A minibinder against a RelE/ParE family toxin

A single tryptophan lies among the aliphatic side chains of this binding site, in a largely helical surface bordered by acids and lysines. The target is a RelE/ParE family toxin from a type II toxin-antitoxin system of Gammaproteobacteria. All structures and binding effects here were predicted by computation, and none was measured.

Target sequence: MRLLVLEDSKWVVTAVQELKPSGDFSCPWLDSIASLGPNYEKSLDGLVVMLEKFSEHGQKMLNKDICHEVDENEKIFEFIKGDLRLLWFYGKGNKLIICSHCFVKKGQKTPKNEKDIAIRVKARYMENIKKSVDVPLYYEEDEED

Starting binder sequence: QKLSREEALAAFYRYRRTALRNAMAASGYDDEYDDDVDDEFIDEFRARFGERFSAYFAFVRAQ

Predicted starting complex, target first:
Amino acid sequence: MRLLVLEDSKWVVTAVQELKPSGDFSCPWLDSIASLGPNYEKSLDGLVVMLEKFSEHGQKMLNKDICHEVDENEKIFEFIKGDLRLLWFYGKGNKLIICSHCFVKKGQKTPKNEKDIAIRVKARYMENIKKSVDVPLYYEEDEED
Amino acid sequence: QKLSREEALAAFYRYRRTALRNAMAASGYDDEYDDDVDDEFIDEFRARFGERFSAYFAFVRAQ
């Protein structure tokens, strides 16, 4: 398990990555956004701006229009932009958040299967923390212009 | 050198995110999050760059 760094200003915003049997790293965040149809691309750009602003401003930017707690016991949160939801949780230490994945919300409540995915990601992260297994930050190299 | 699907997605996300950040800085956009303001900025950004990113997503998804 490693954390792909998305933003790293005052807060470090990451997406979980896990090693597959193929030797590649999975990224549910990137996989879920790649599955979105064209009609959701504006909302996706809004989520990307929101992650940038959370990294710059932290919790003070949060309000009921853009963020809900979707599981009080497991402390799973969602960022909200249009019909898109991004599930995330706080990481160990100071000023770290970990994104699980994105989905299109079609009903009034966050579906149990979507919450369970994020809860399992968090459980695997917390198991590594308890066992003192390193969960490194991963920085993708910048591309040349 | 050939990128995996996962590497291509990460590189594209970083490219799109960097383009958005640079556009925010160039426009002087520095307020706390506001849905109305962000939507107007996103509309302008997408009018200039959105077709390019949509085409790249379509290419990566086909791999």
């Amino acid at each position: 398990m490693r954390l792909l760094v998305l933003e790293d200003s005052k807060w470090v915003v990451t997406a979980v990555q896990e090693l597959k049997p193929s030797g590649d790293f999975s990224c549910p965040w990137l996989d879920s956004i790649a599955s979105l149809g064209p009609n959701y691309e504006k909302s996706l750009d809004g989520l990307v701006v929101m992650l940038e602003k959370f990294s710059e401003h932290g919790q003070k930017m949060l309000n009921k229009d853009i963020c809900h707690e979707v599981d009080e016991n497991e402390k799973i949160f969602e960022f909200i932009k249009g019909d898109l939801r991004l599930l995330w949780f706080y990481g160990k230490g100071n000023k770290l958040i970990i994104c699980s994945h994105c989905f299109v919300k079609k009903g009034q409540k966050t579906p149990k299967n979507e919450k369970d995915i994020a809860i399992r990601v968090k459980a695997r992260y917390m198991e590594n923390i308890k066992k003192s297994v390193d969960v490194p930050l991963y920085y993708e190299e910048d591309e040349e212009d | 050198q050939k990128l995996s699907r996962e590497e291509a997605l990460a590189a594209f996300y970083r490219y799109r995110r960097t383009a958005l950040r640079n556009a925010m800085a160039a426009s002087g956009y520095d307020d706390e999050y506001d849905d109305d303001v962000d939507d107007e900025f996103i509309d302008e950004f997408r009018a200039r760059f959105g077709e390019r990113f949509s085409a790249y997503f379509a290419f990566v998804r086909a791999q």

The 63-residue binder met the target with two helices and their connecting loop. Each candidate was made from the template, the best design so far, and its mutations were kept only if it became the new template.

D39W/R61V, in the second helix, ranked far worse. Binder Asp39 had formed a salt bridge with target Lys81, and Arg61 had hydrogen-bonded to the target backbone at Ala34 and Leu36. The candidate could not be placed reliably. Losing these polar anchors may have hurt, but the two effects were not separated.

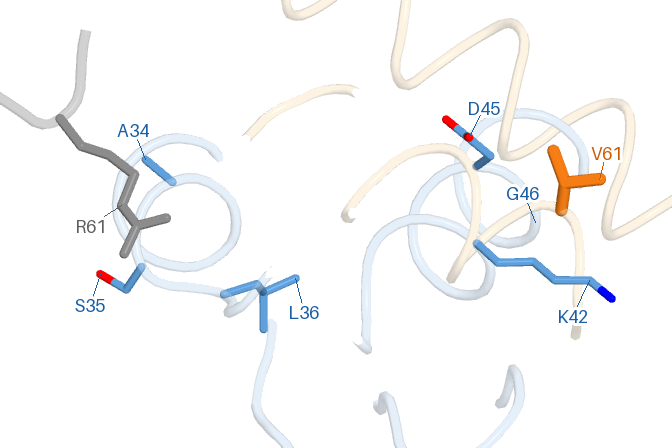
R61V laid onto the earlier pose, with the old side chain gray, the new one orange and target residues, including Ala34, Ser35 and Leu36, blue. In every panel, a dashed line is a polar contact in that particular model; the text follows the consensus of the predictions, so the two can differ.

R5M/D38R, one mutation in each helix, was less likely to bind, by the model. Binder Arg5 had paired with target Asp31, while Asp38 only grazed target Val49 and Lys53. No dependable pose emerged, so a lost salt bridge and repulsion from the lysine remained conjectures.

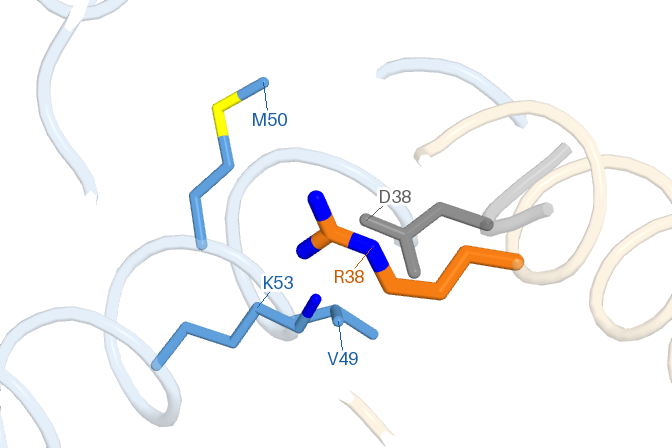
D38R beside target Val49, Met50 and Lys53.

E6K/D39F was predicted to bind far more weakly. It reversed the charge of binder Glu6, a first-helix partner of target Lys20, and again removed the acid facing target Lys81. Broken charge pairing was a plausible cause, though the new geometry was uncertain.

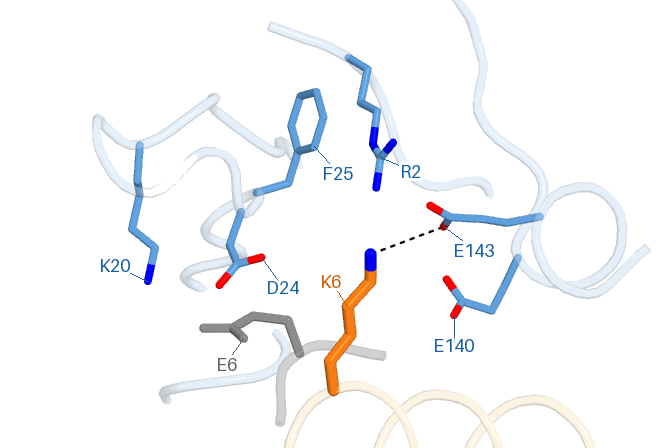
E6K near target Lys20, Asp24 and Phe25.

S54N, in the second helix, ranked better and became the template. Serine had hydrogen-bonded to target Glu41, which asparagine hardly reached. Elsewhere, binder Arg16 gained contacts with target Glu41 and Leu44, while other contacts lapsed. The local change did not explain the gain.

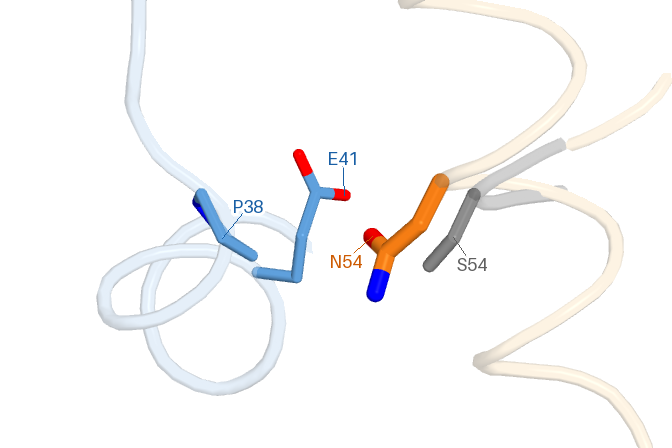
S54N with target Pro38 and Glu41.

R16L, in the first helix, was predicted to stabilize the complex and was kept. Arginine had bridged to target Glu41 and Asp45 while lying against Leu44; leucine retained only the Leu44 contact. A compact nonpolar group probably suited this spot because it avoided the cost of stripping water from a charge.

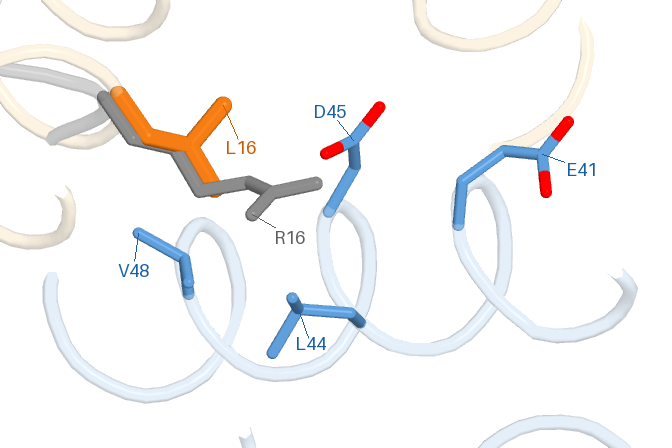
R16L among target Glu41, Leu44, Asp45 and Val48.

A10N was inferior by the score. The first-helix alanine had brushed target Leu30 and Glu140, and asparagine added a hydrogen bond to Glu140. That bond may not have repaid the cost of placing an amide near a leucine. Binder Tyr33 also lost its packing against target Lys53.

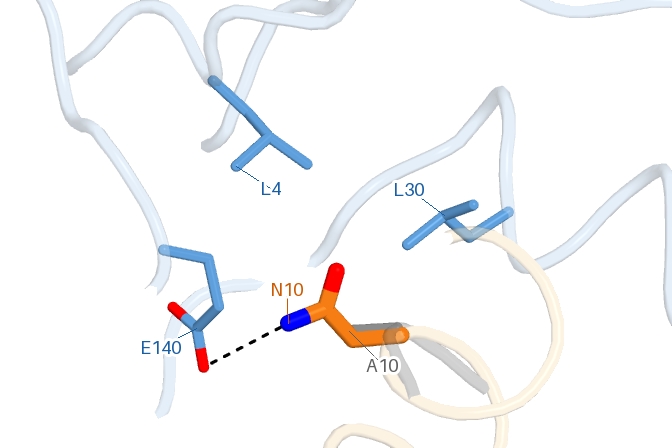
A10N near target Leu4, Leu30 and Glu140.

M24I, late in the first helix, ranked worse. Both side chains rested on target Val49, so the contacts offered no explanation, although isoleucine's branching generally suits a helix less well.

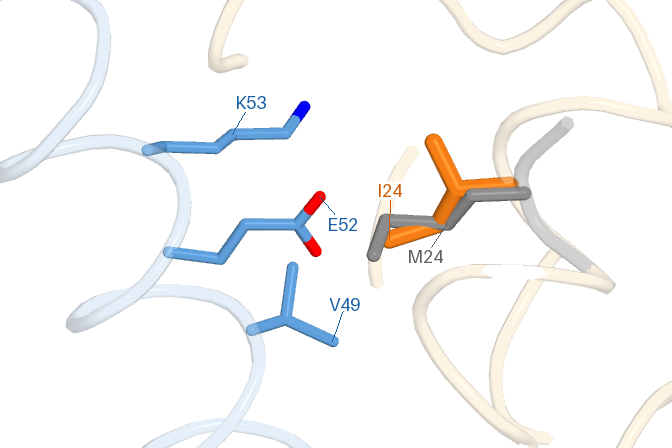
M24I beside target Val49, Glu52 and Lys53.

With Q1M/L9V, the model judged binding far less likely. Neither residue at the binder's amino terminus held a steady contact, and in the first helix valine touched target Leu30 and Ala34 as leucine had. The binder's loop lost hydrogen bonds to target Lys53 and Lys81. Valine's low helix propensity may have contributed, but it was not tested alone.

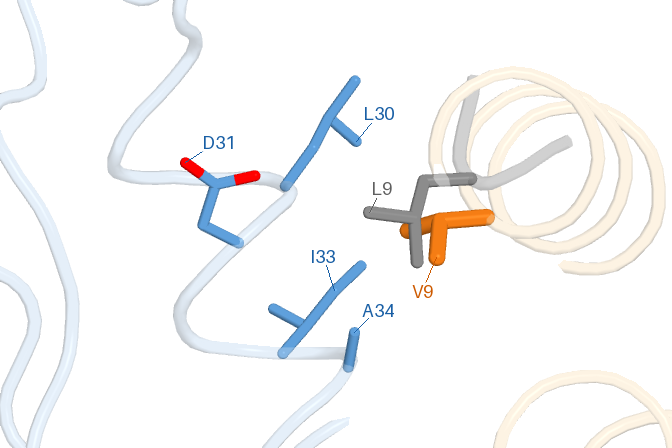
L9V with target Leu30, Asp31, Ile33 and Ala34.

R17H was predicted to destabilize the complex. From the first helix, arginine had made a salt bridge with target Glu7 and leaned on Val48. Histidine hydrogen-bonded to Glu7 but no longer met Val48, suggesting that both length and charge mattered.

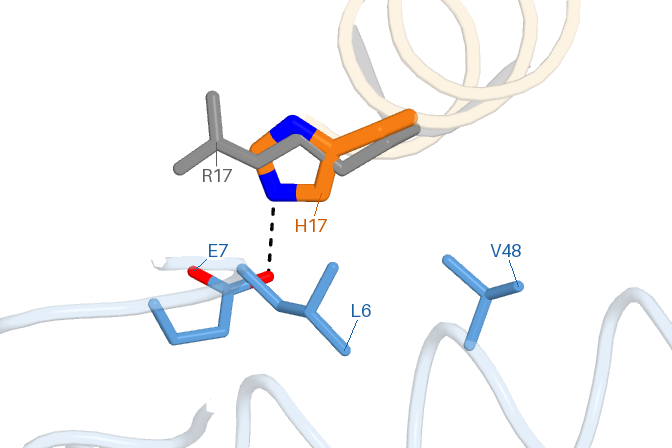
R17H near target Leu6, Glu7 and Val48.

E6Q/F57H was superior by the score, and both mutations were carried forward. Binder Gln6 gave up the bridge to target Lys20, escaped the like charge of Asp24 and hydrogen-bonded to Asp31. In the second helix, Phe57 had rested on target Ile33 and Ala34; histidine instead made hydrogen bonds to the Ile33 backbone and Glu41. Either charge relief or a ring with polar partners could have helped.

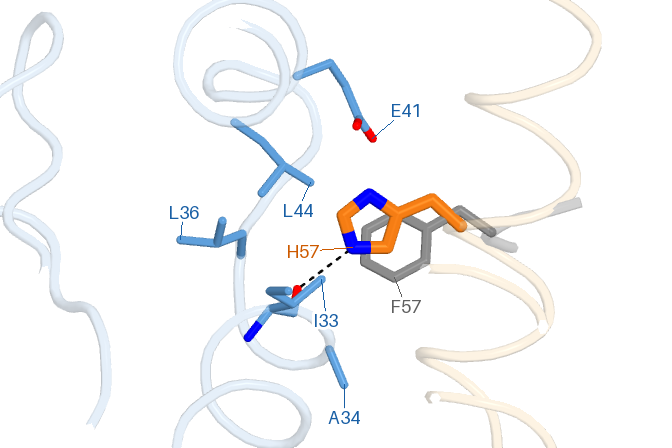
F57H among target Ile33, Ala34, Leu36, Glu41 and Leu44.

L9A was predicted to bind more tightly and joined the template. Alanine still touched target Leu30 and Ala34, while binder Arg5 and Gln6 gained hydrogen bonds to the target backbone at Ala34 and Phe25, respectively. A small, helix-favoring residue may have let the helix settle in a way that branched valine had not.

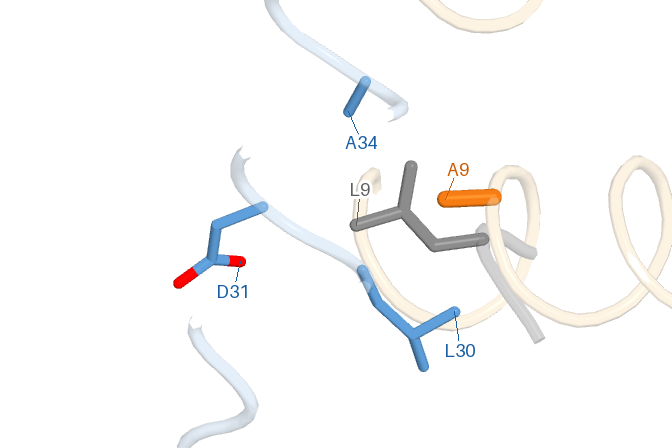
L9A beside target Leu30, Asp31 and Ala34.

R5K/M24R ranked about the same and was not retained. Binder Lys5 stayed against target Ala34 but lost arginine's backbone hydrogen bond. Binder Arg24 preserved the contact with target Val49 and added salt bridges to Glu52 and Glu56, though close to the positive Lys53. Gains and costs may have cancelled.

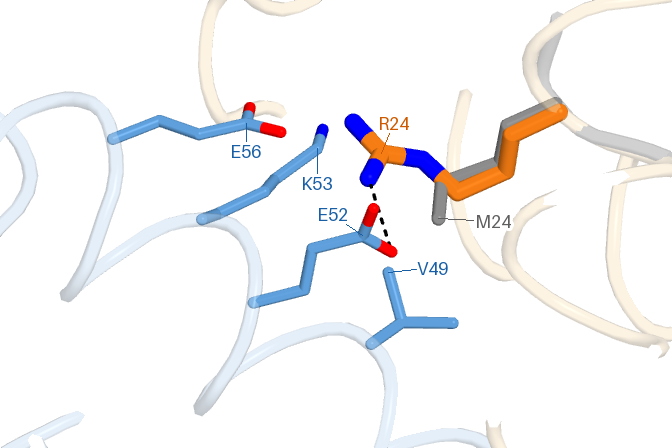
M24R with target Val49, Glu52, Lys53 and Glu56.

R5K/D31E left predicted binding essentially unchanged, and the template stood. Lysine again lacked the hydrogen bond to target Ala34. In the loop, Asp31 had touched target His57 near the like-charged Glu56, whereas glutamate bonded through its backbone to target Lys53. The exchange brought no evident net benefit.

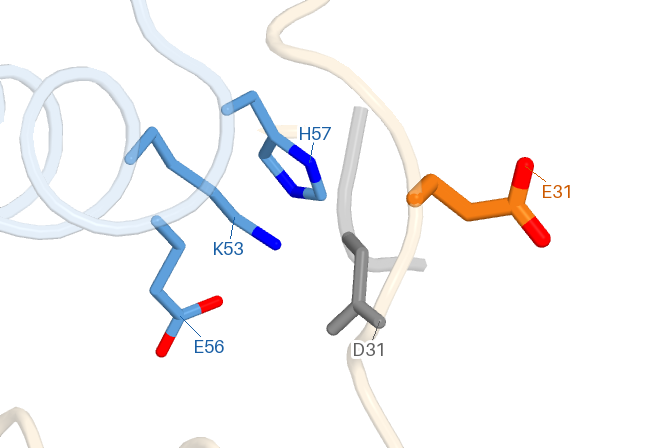
D31E near target Lys53, Glu56 and His57.

N54S, a reversion, was about equal by the score, so asparagine stayed. Serine recovered its hydrogen bond to target Glu41, while other contacts came and went. Asparagine's earlier advantage apparently depended on surroundings that had since changed.

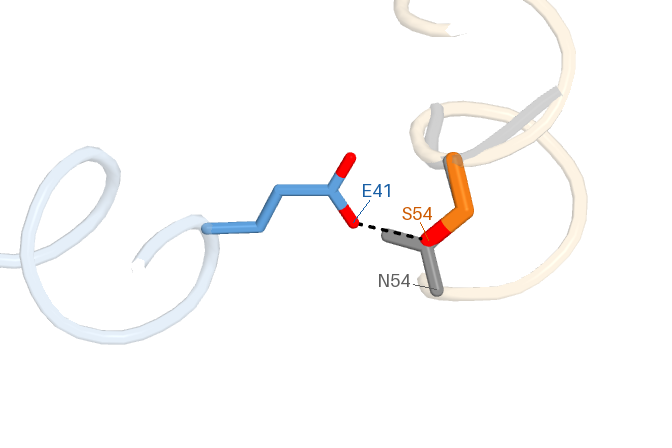
N54S beside target Glu41.

R61H made binding far less likely, by the model. Near the end of the second helix, arginine had hydrogen-bonded to the backbone of target Leu36, lain across Gly37 and Pro38, and paired with Glu41. Histidine touched only target Ser35, presumably lacking the reach and charge to hold this loop.

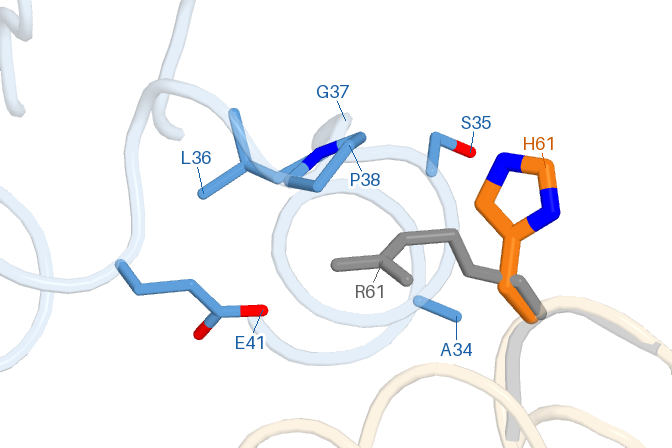
R61H with the target stretch from Ala34 to Pro38, and Glu41.

I42H, in the second helix, was predicted to bind more weakly. Histidine kept isoleucine's contacts with target Lys42, Asp45 and Gly46 and added Val49, but binder Asp39 switched its salt bridge from target Lys81 to Lys42. The polar ring may have fitted poorly between the helices despite touching more of the target.

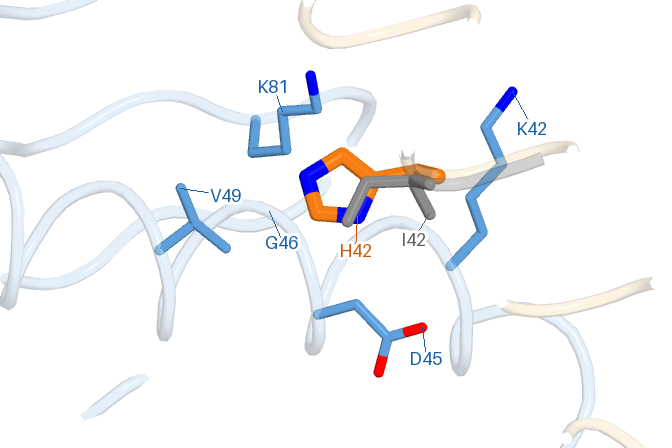
I42H among target Lys42, Asp45, Gly46, Val49 and Lys81.

E32P/D38Y ranked better and became the template. In the loop, Glu32 had only skimmed target Lys53 and His57, whereas proline nestled against His57 and Met61. Binder Asp38, by then bridged to target Lys53, gave way to a tyrosine lying on Val49 and Lys53. Added nonpolar contact and a stiffer loop were both plausible causes, and neither mutation was tested alone.

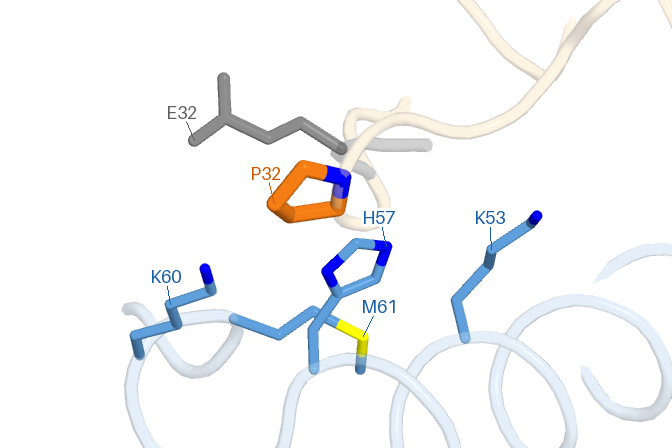
E32P near target Lys53, His57, Lys60 and Met61.

This candidate was the best overall. It carried E6Q/L9A/R16L/E32P/D38Y/S54N/F57H and ranked far better than the start, with a confidently predicted interface.

Final binder sequence: QKLSRQEAAAAFYRYLRTALRNAMAASGYDDPYDDDVYDEFIDEFRARFGERFNAYHAFVRAQ

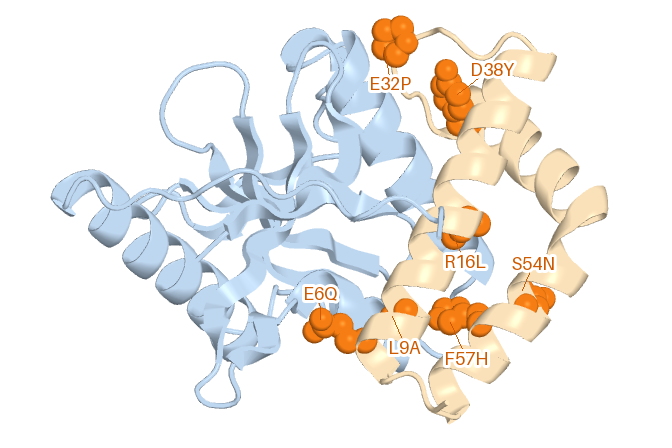
The final complex, with the target pale blue, the binder pale orange and side chains that differ from the start as orange spheres.

The predictions favored a first helix with compact nonpolar side chains: Ala9 and Ala10 against target Leu30, and Leu16 against target Leu44. Binder Tyr13, on target Trp29, and Leu20, on target Val48 and Val49, completed that face but were never varied. Aliphatic Ile42 was preferred to histidine in the binder's second helix. Binder Pro32 with Tyr38, adding packing, and Gln6 with His57, adding hydrogen bonds, were favored as pairs.

Around that core, the predictions favored long positive side chains, with Arg17 reaching target Glu7 and, above all, Arg61 spanning target Leu36 to Glu41. An acid at binder position 39, facing target Lys81, also seemed worth keeping, though it was replaced only in double mutants. The results argued against shortening either arginine to histidine, placing an amide at binder position 10, or using a beta-branched residue at 24 and possibly 9. Extra hydrogen bonds or salt bridges did not by themselves ensure tighter predicted binding.